Biochemist: The target is a peptidase S26 domain-containing protein from Robiginitomaculaceae: MFEIVKVRGMSMHPTLAPGDYLILTKARSQMKNLRAGFVVVVDHPKFGIIVKRIKSRGANHIRLIGDGTTSTDSDRLGDIPLSWIKGRVRLIITPKGIRRL

The starting nanobody, numbered sequentially along its chain, is: EVQLVESGGGLVQAGDSLRLSCTASGRTSSIKYMAWFRQAPGKEREFVSVIRTDTGSTDYADSVRGRFSISADSAKNTVYLQMNSLKPEDTAVYYCAVDLGPVVDFTYGPESFDHWGQGTQVTVSS

Structure prediction before any mutation:
Amino acid sequence: MFEIVKVRGMSMHPTLAPGDYLILTKARSQMKNLRAGFVVVVDHPKFGIIVKRIKSRGANHIRLIGDGTTSTDSDRLGDIPLSWIKGRVRLIITPKGIRRL
Amino acid sequence: EVQLVESGGGLVQAGDSLRLSCTASGRTSSIKYMAWFRQAPGKEREFVSVIRTDTGSTDYADSVRGRFSISADSAKNTVYLQMNSLKPEDTAVYYCAVDLGPVVDFTYGPESFDHWGQGTQVTVSS
């Protein structure tokens, strides 16, 4: 099952831009294979529904970073339980076309 | 295809309270965030308050925190802004805005909102 979401923020600039649409997968194999470099959508109880790149992965959690210029996202977000991950971004729909991640 | 109607503005004295309403109609099932913005003459439109419709989570601009309260009646697609302890600095046109979901990386800037009401004037005299 795929989900489509719209990007509003700049945290993934220049990889994502406001107005882009993302296609997410929640397939079980994708969730088991999550690793650094993958882009994910997380429903964070404090910071809301966010899109970030995986900085690192532990056994039961991930650490996140935006592609923008700040490392403070990782510290402020903390360890992210795998259960908060809504899906992995596979496609980006932009006015210029579709890109694969 | 979403229409927003604000009401409840008016002229009040400093220290008074006022309650604004905004009702959404049309294709409202996708509304994820409902917000209030305001614009004083000669200034840019500024964020006041927001509510996330599926969780009820709220946030406020620092200038109104503790004085204003946002709430929603999801059955009526209506958002309210209770404004207490009003100051002359609160004088502005108040706008209701909505963002249609599903979205990620939501921000409180006006660029995040797809649909806007026509505004209601609030004037606070000293």
């Amino acid at each position: 099952m795929f989900e489509i979401v719209k990007v509003r923020g700049m945290s993934m600039h220049p990889t994502l831009a406001p107005g882009d649409y993302l296609i997410l997968t929640k397939a079980r194999s994708q969730m088991k294979n999550l690793r650094a470099g993958f882009v994910v959508v997380v429903d964070h109880p404090k910071f809301g529904i966010i899109v970030k790149r995986i900085k690192s992965r532990g056994a039961n959690h991930i650490r996140l970073i935006g592609d923008g210029t700040t490392s403070t996202d990782s510290d402020r977000l903390g360890d992210i339980p795998l259960s908060w991950i809504k899906g992995r971004v596979r496609l980006i729909i932009t006015p210029k076309g579709i890109r694969r991640l | 295809e979403v229409q927003l109607v604000e009401s409840g503005g008016g002229l009040v004295q400093a220290g008074d309270s006022l309650r604004l309403s905004c009702t959404a109609s049309g294709r409202t099932s996708s509304i994820k965030y409902m917000a209030w913005f305001r614009q004083a003459p000669g200034k840019e439109r500024e964020f006041v308050s927001v509510i996330r419709t599926d969780t009820g989570s709220t946030d406020y601009a620092d200038s109104v925190r503790g004085r204003f309260s946002i709430s929603a009646d999801s059955a009526k697609n209506t958002v309210y802004l209770q404004m207490n302890s009003l100051k002359p600095e609160d004088t502005a046109v108040y706008y209701c805005a909505v963002d249609l979901g599903p979205v990620v990386d939501f921000t409180y800037g006006p660029e995040s909102f797809d649909h806007w009401g026509q505004g209601t004037q609030v004037t606070v005299s000293s």

Structural biologist: None of these binders has been made or tested, so every structure and binding effect is a prediction.

Biochemist: How would you rate D105G, in the binder's CDR3?

Structural biologist: Harmful to predicted binding. Glycine removes a negative charge and loosens the backbone, but neither design is placed reliably on the target, so contacts cannot explain the loss. The starting design remains our reference, the best so far.

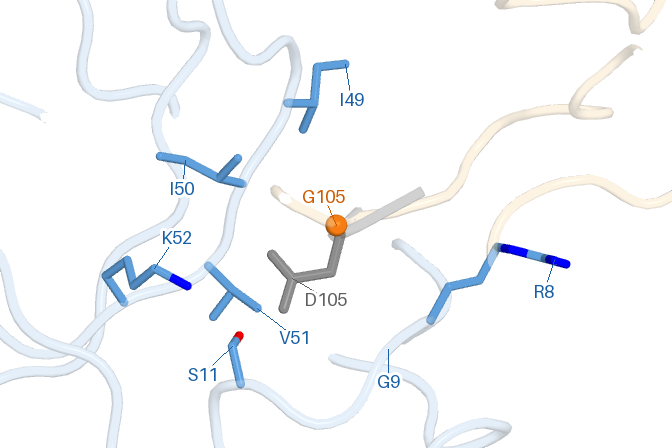
D105G near target Gly9, Ser11 and Lys52, with the old side chain gray, the new one orange and target residues blue. Throughout, dashed lines are the polar contacts of just the one model drawn; a bond that most other predictions lack is treated as absent in the text.

Biochemist: In which direction does R52K in CDR2, with D105Y, push binding?

Structural biologist: Downward, by prediction. Lysine keeps the positive charge, while tyrosine replaces an acid with a ring. The binding geometry is still uncertain, and neither mutation can be singled out.

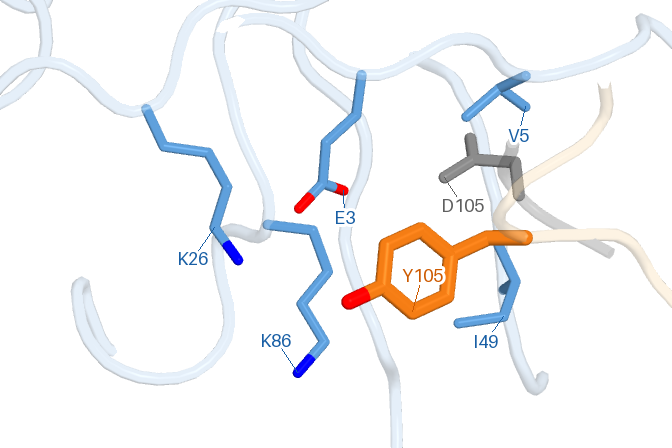
D105Y near target Glu3, Val5 and Lys86, with the old binder laid onto the new pose.

Biochemist: Is binding preserved, improved or reduced by R52H with the CDR3 mutations T107F and S112M?

Structural biologist: Reduced, in the model. Two small polar side chains become hydrophobic and a positive charge is largely lost, but no dependable complex emerges to show why that hurts.

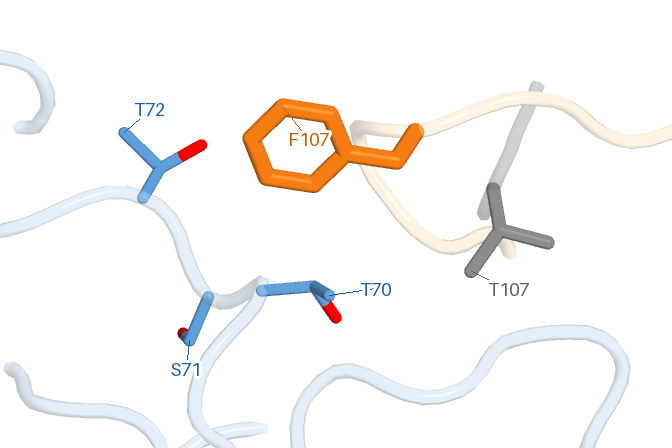
T107F near target Thr70, Ser71 and Thr72, with the old binder laid onto the new pose.

Biochemist: Would V104L, S112Y and D114N, all in CDR3, disrupt binding?

Structural biologist: Yes, it is expected to weaken. The loop gains bulk and loses an acid, though its position remains too uncertain to suggest a cause.

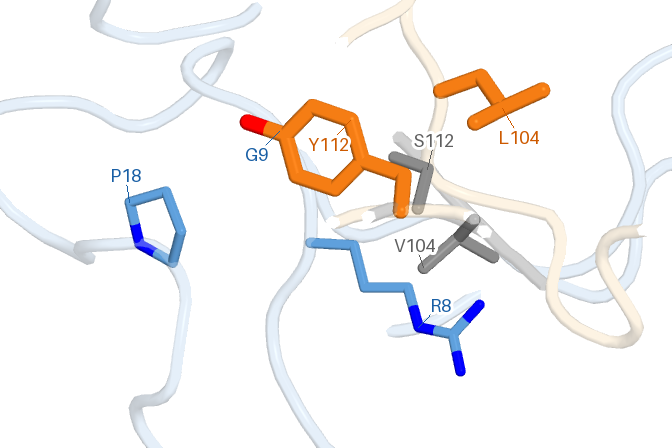
V104L and S112Y near target Arg8, Gly9 and Pro18, with the old binder laid onto the new pose.

Biochemist: How does D99S in CDR3 rate?

Structural biologist: Beneficial, by prediction, and the binder now takes a definite position. Its Ser99 hydrogen-bonds to target Arg8, while CDR3 pairs backbone to backbone with target Lys6, Arg8, Gly9 and Ile49. Aspartate could also engage arginine, so the gain may come from how the loop settles without that charge. This becomes the reference.

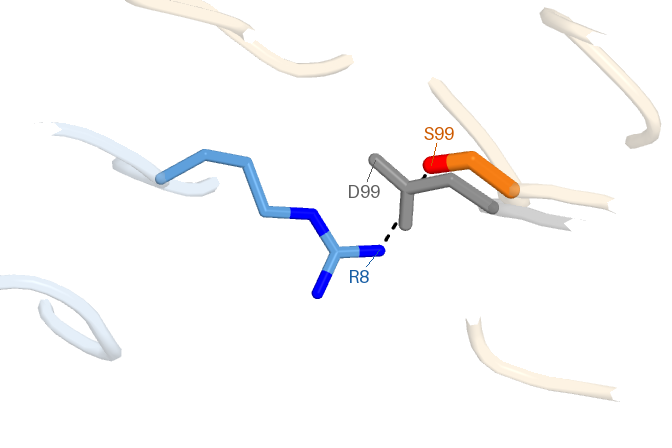
D99S beside target Arg8.

Biochemist: Which way does binding go with K32V in CDR1, plus L100E and D105T in CDR3?

Structural biologist: Sharply downward in the model, with no reliable placement. In the reference, binder Lys32 and Leu100 only graze the target. Binder Asp105, however, hydrogen-bonds to target Ser11 and forms a salt bridge with target Lys52. Threonine cannot keep that bridge, a plausible cause that this variant does not isolate.

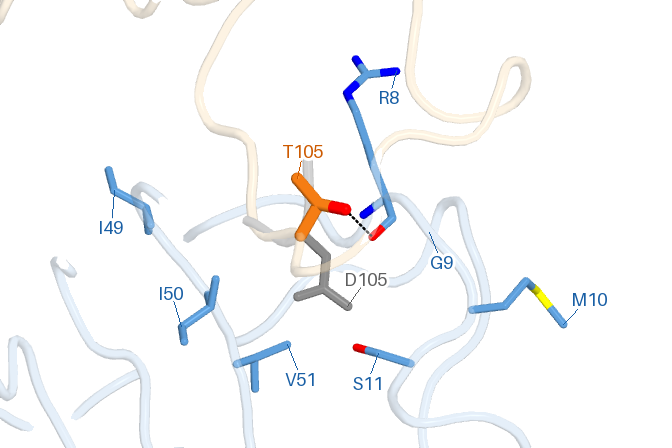
D105T near target Gly9, Ser11 and Val51.

Biochemist: Do R52F and the CDR3 mutation F106S preserve, improve or reduce binding?

Structural biologist: They greatly reduce predicted binding, leaving the complex ill-defined. Binder Arg52 ordinarily forms a salt bridge with target Asp43 and rests against target Ile49, and phenylalanine cannot supply the charge. Binder Phe106 makes little contact, but might support the loop.

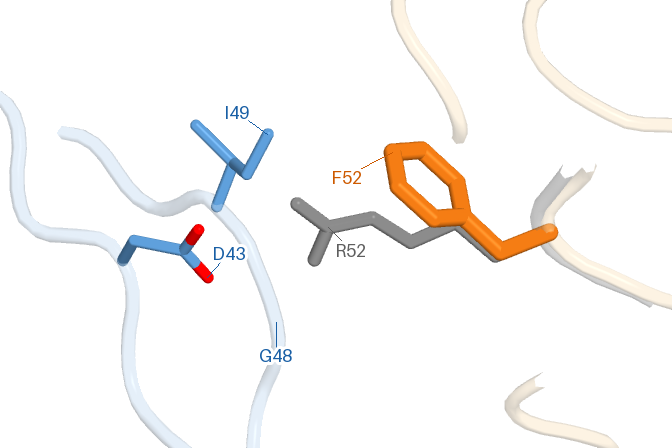
R52F near target Asp43 and Ile49, with the variant laid onto the earlier design's pose.

Biochemist: Would P102Y in CDR3 disrupt binding?

Structural biologist: Yes, computed binding falls. Tyrosine keeps the backbone bond to target Lys6 and trades proline's contact with target Val5 for Glu3, Ile49 and Lys86. Elsewhere, binder Val104 gains contact with target Ile50, but binder Ser99 and Asp105 lose hydrogen bonds to the target's Arg8 to Ser11 loop, which may outweigh the gains.

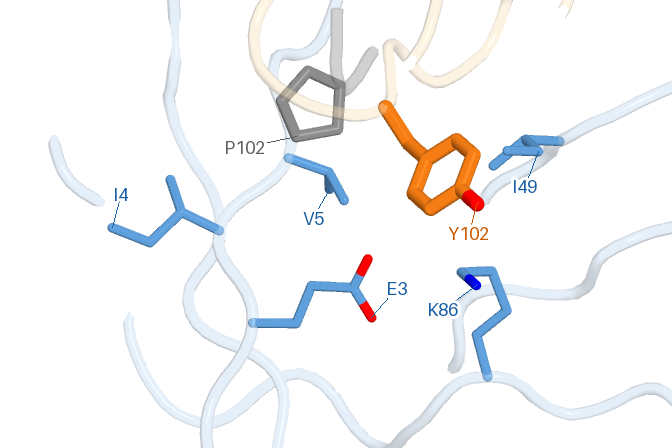
P102Y near target Glu3, Val5, Ile49 and Lys86.

Biochemist: What is your rating of V104A?

Structural biologist: Harmful, the prediction says. Binder Val104 nestles among target Val5, Val7, Val41, Ile49 and Val51. Alanine keeps the backbone bonds to target Lys6 and Arg8 but reaches only Val51 in that hydrophobic patch, probably leaving it underfilled.

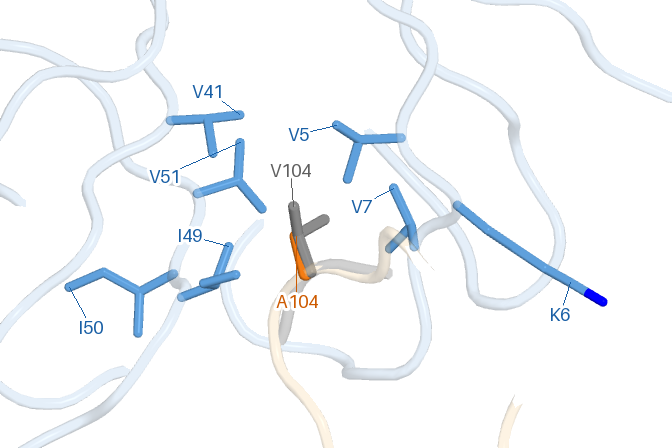
V104A among target Val5, Val7, Val41, Ile49 and Val51.

Biochemist: Where do V104A and S112D together push binding?

Structural biologist: Far downward, as modelled. Besides trimming the valine, this replaces binder Ser112, whose backbone hydrogen-bonds to target Arg8. An acid might seem suited to that neighbor, but no trustworthy arrangement appears to show such a pairing.

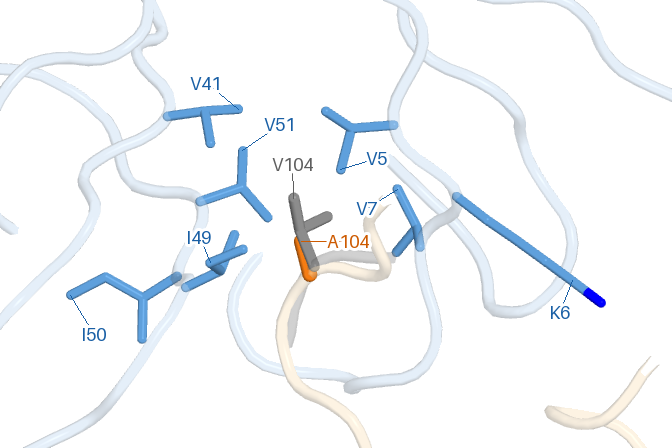
V104A near target Val5, Lys6, Val7 and Val51.

Biochemist: Is binding preserved, improved or reduced following V103W, V104A and F106Q in CDR3?

Structural biologist: Much reduced in the prediction, and the placement becomes uncertain. Binder Val103 lies against target Arg8 in the reference. Tryptophan may crowd that spot while alanine weakens the packing next door, but the effects cannot be separated.

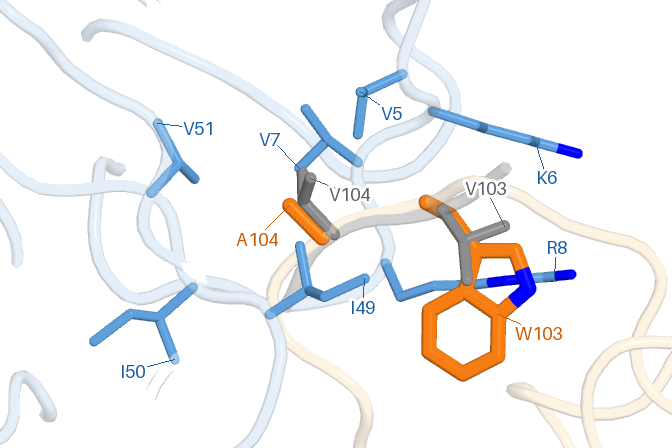
V104A and V103W near target Val5, Arg8 and Ile49.

Biochemist: Would R52F, V103Y and F106Q disrupt binding?

Structural biologist: Yes, severely, according to the model, which finds no settled complex. The charge that pairs with target Asp43 is removed again, a large ring replaces the valine beside target Arg8, and position 106 turns polar. Any of these could contribute.

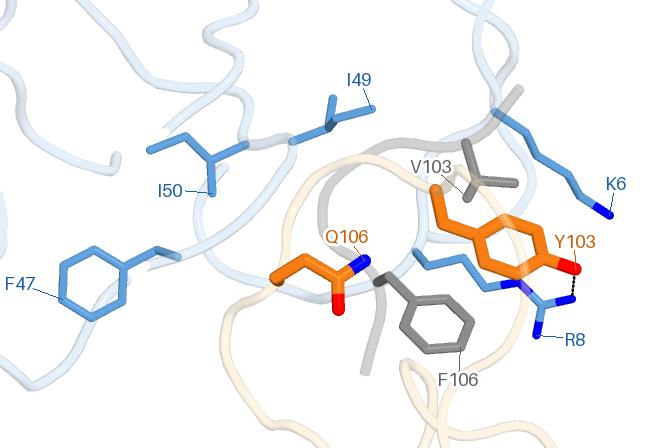
V103Y and F106Q near target Lys6, Arg8, Phe47 and Ile49.

Biochemist: How would you rate K32P, P102L and V103I?

Structural biologist: Very harmful to expected binding, with no clear docking. Binder Pro102 normally touches target Val5, and leucine may loosen the stretch that pairs with target Lys6. Proline could also distort CDR1, or isoleucine fit poorly against target Arg8.

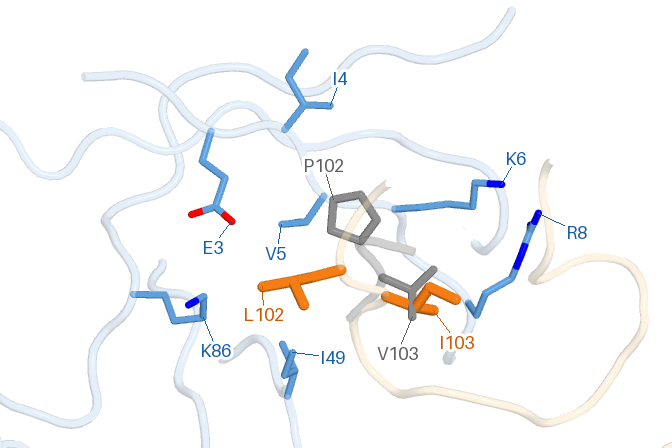
P102L and V103I near target Val5, Lys6 and Arg8.

Biochemist: In which direction do G101V, V104A and S112D, all in CDR3, push binding?

Structural biologist: Strongly upward, by prediction. Where glycine has no steady contact, binder Val101 rests on target Ile4 and Val5. Binder Ala104 keeps its backbone bonds and sits against target Ile49, Ile50 and Val51, while binder Asp112 forms salt bridges with target Lys6 and Arg8. The gain comes despite binder Ser99 losing its hydrogen bond and binder Asp54 approaching the like-charged target Asp43.

Since V104A with S112D fares so badly alone, G101V makes the difference in this combination. Perhaps valine restrains the loop so that the other two fit. All three join D99S in the reference.

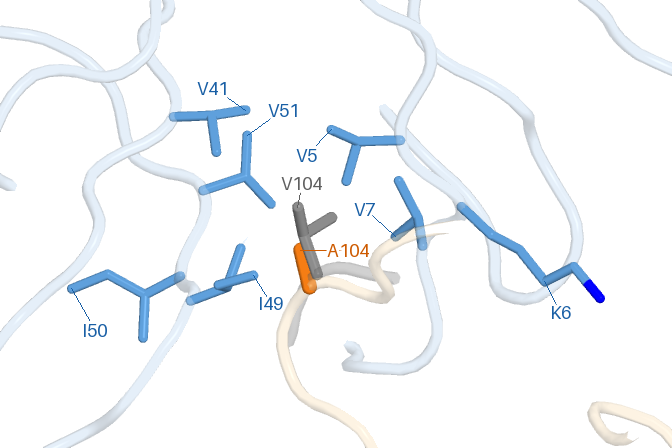
V104A near target Lys6, Ile49, Ile50 and Val51.

Biochemist: Does Y33W in CDR1 preserve, improve or reduce binding?

Structural biologist: It reduces computed binding greatly. Binder Tyr33 only brushes target Ile49, and tryptophan makes no lasting contact. That small difference does not explain so large a loss.

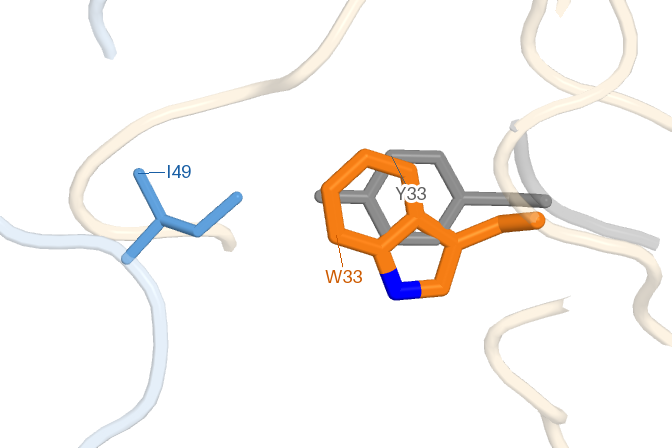
Y33W near target Ile49.

Biochemist: Would P102Y with T107N disrupt binding?

Structural biologist: No, the pair is predicted to enhance it, and both are kept. Binder Tyr102 retains the backbone bond to target Lys6 and adds packing against target Ile49 and Lys86. Binder Asn107 leans on target Arg8, which threonine hardly reaches, and binder Asp112 now also presses against target Lys6. Binder Val101 loses its contacts, hinting that its value lies in loop shape. P102Y alone hurts the earlier reference, so either T107N or the remodelled loop may account for the reversal.

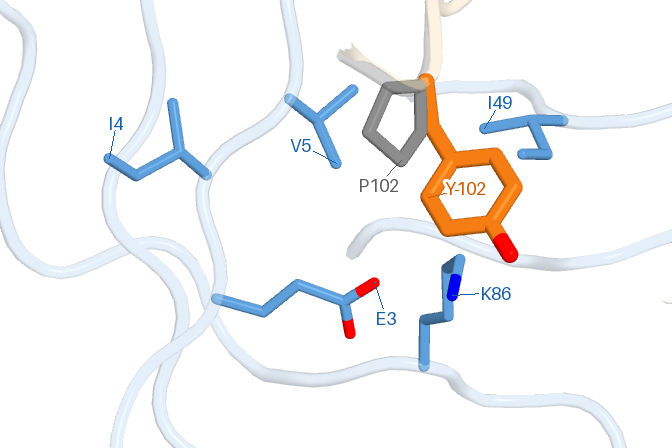
P102Y near target Val5, Ile49 and Lys86.

Biochemist: Which design is best overall?

Structural biologist: That variant, carrying D99S, G101V, P102Y, V104A, T107N and S112D. It is predicted to bind far better than the start, with a confidently modelled interface: EVQLVESGGGLVQAGDSLRLSCTASGRTSSIKYMAWFRQAPGKEREFVSVIRTDTGSTDYADSVRGRFSISADSAKNTVYLQMNSLKPEDTAVYYCAVSLVYVADFNYGPEDFDHWGQGTQVTVSS

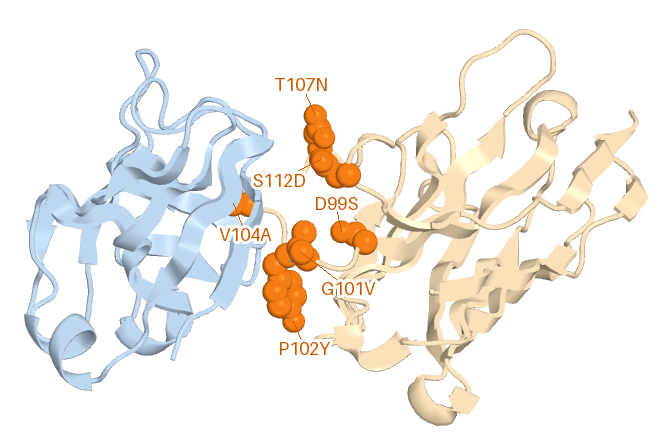
The whole final complex, with the target pale blue, the binder pale orange and side chains that differ from the start as orange spheres.

Biochemist: What does this target want from a binder?

Structural biologist: The predictions favor a CDR3 whose backbone at 102, 104 and 105 pairs with target Lys6, Arg8 and Ile49. Complementary charges flank it: binder Asp112 against target Lys6 and Arg8, and binder Arg52 against target Asp43. In the binder's loop, they favor serine at 99, valine at 101 and 103, aspartate at 105, and tyrosine at 102 together with asparagine at 107. Position 104 suits a compact hydrophobic side chain, with alanine succeeding only alongside Val101 and Asp112.

They disfavor tryptophan at 33. Variants that replace binder Arg52, Asp105 or Phe106, or enlarge Val103, also lose, though mostly with other mutations present. Above all, the predictions favor judging CDR3 mutations in combination, because one that hurts alone can belong to a better loop.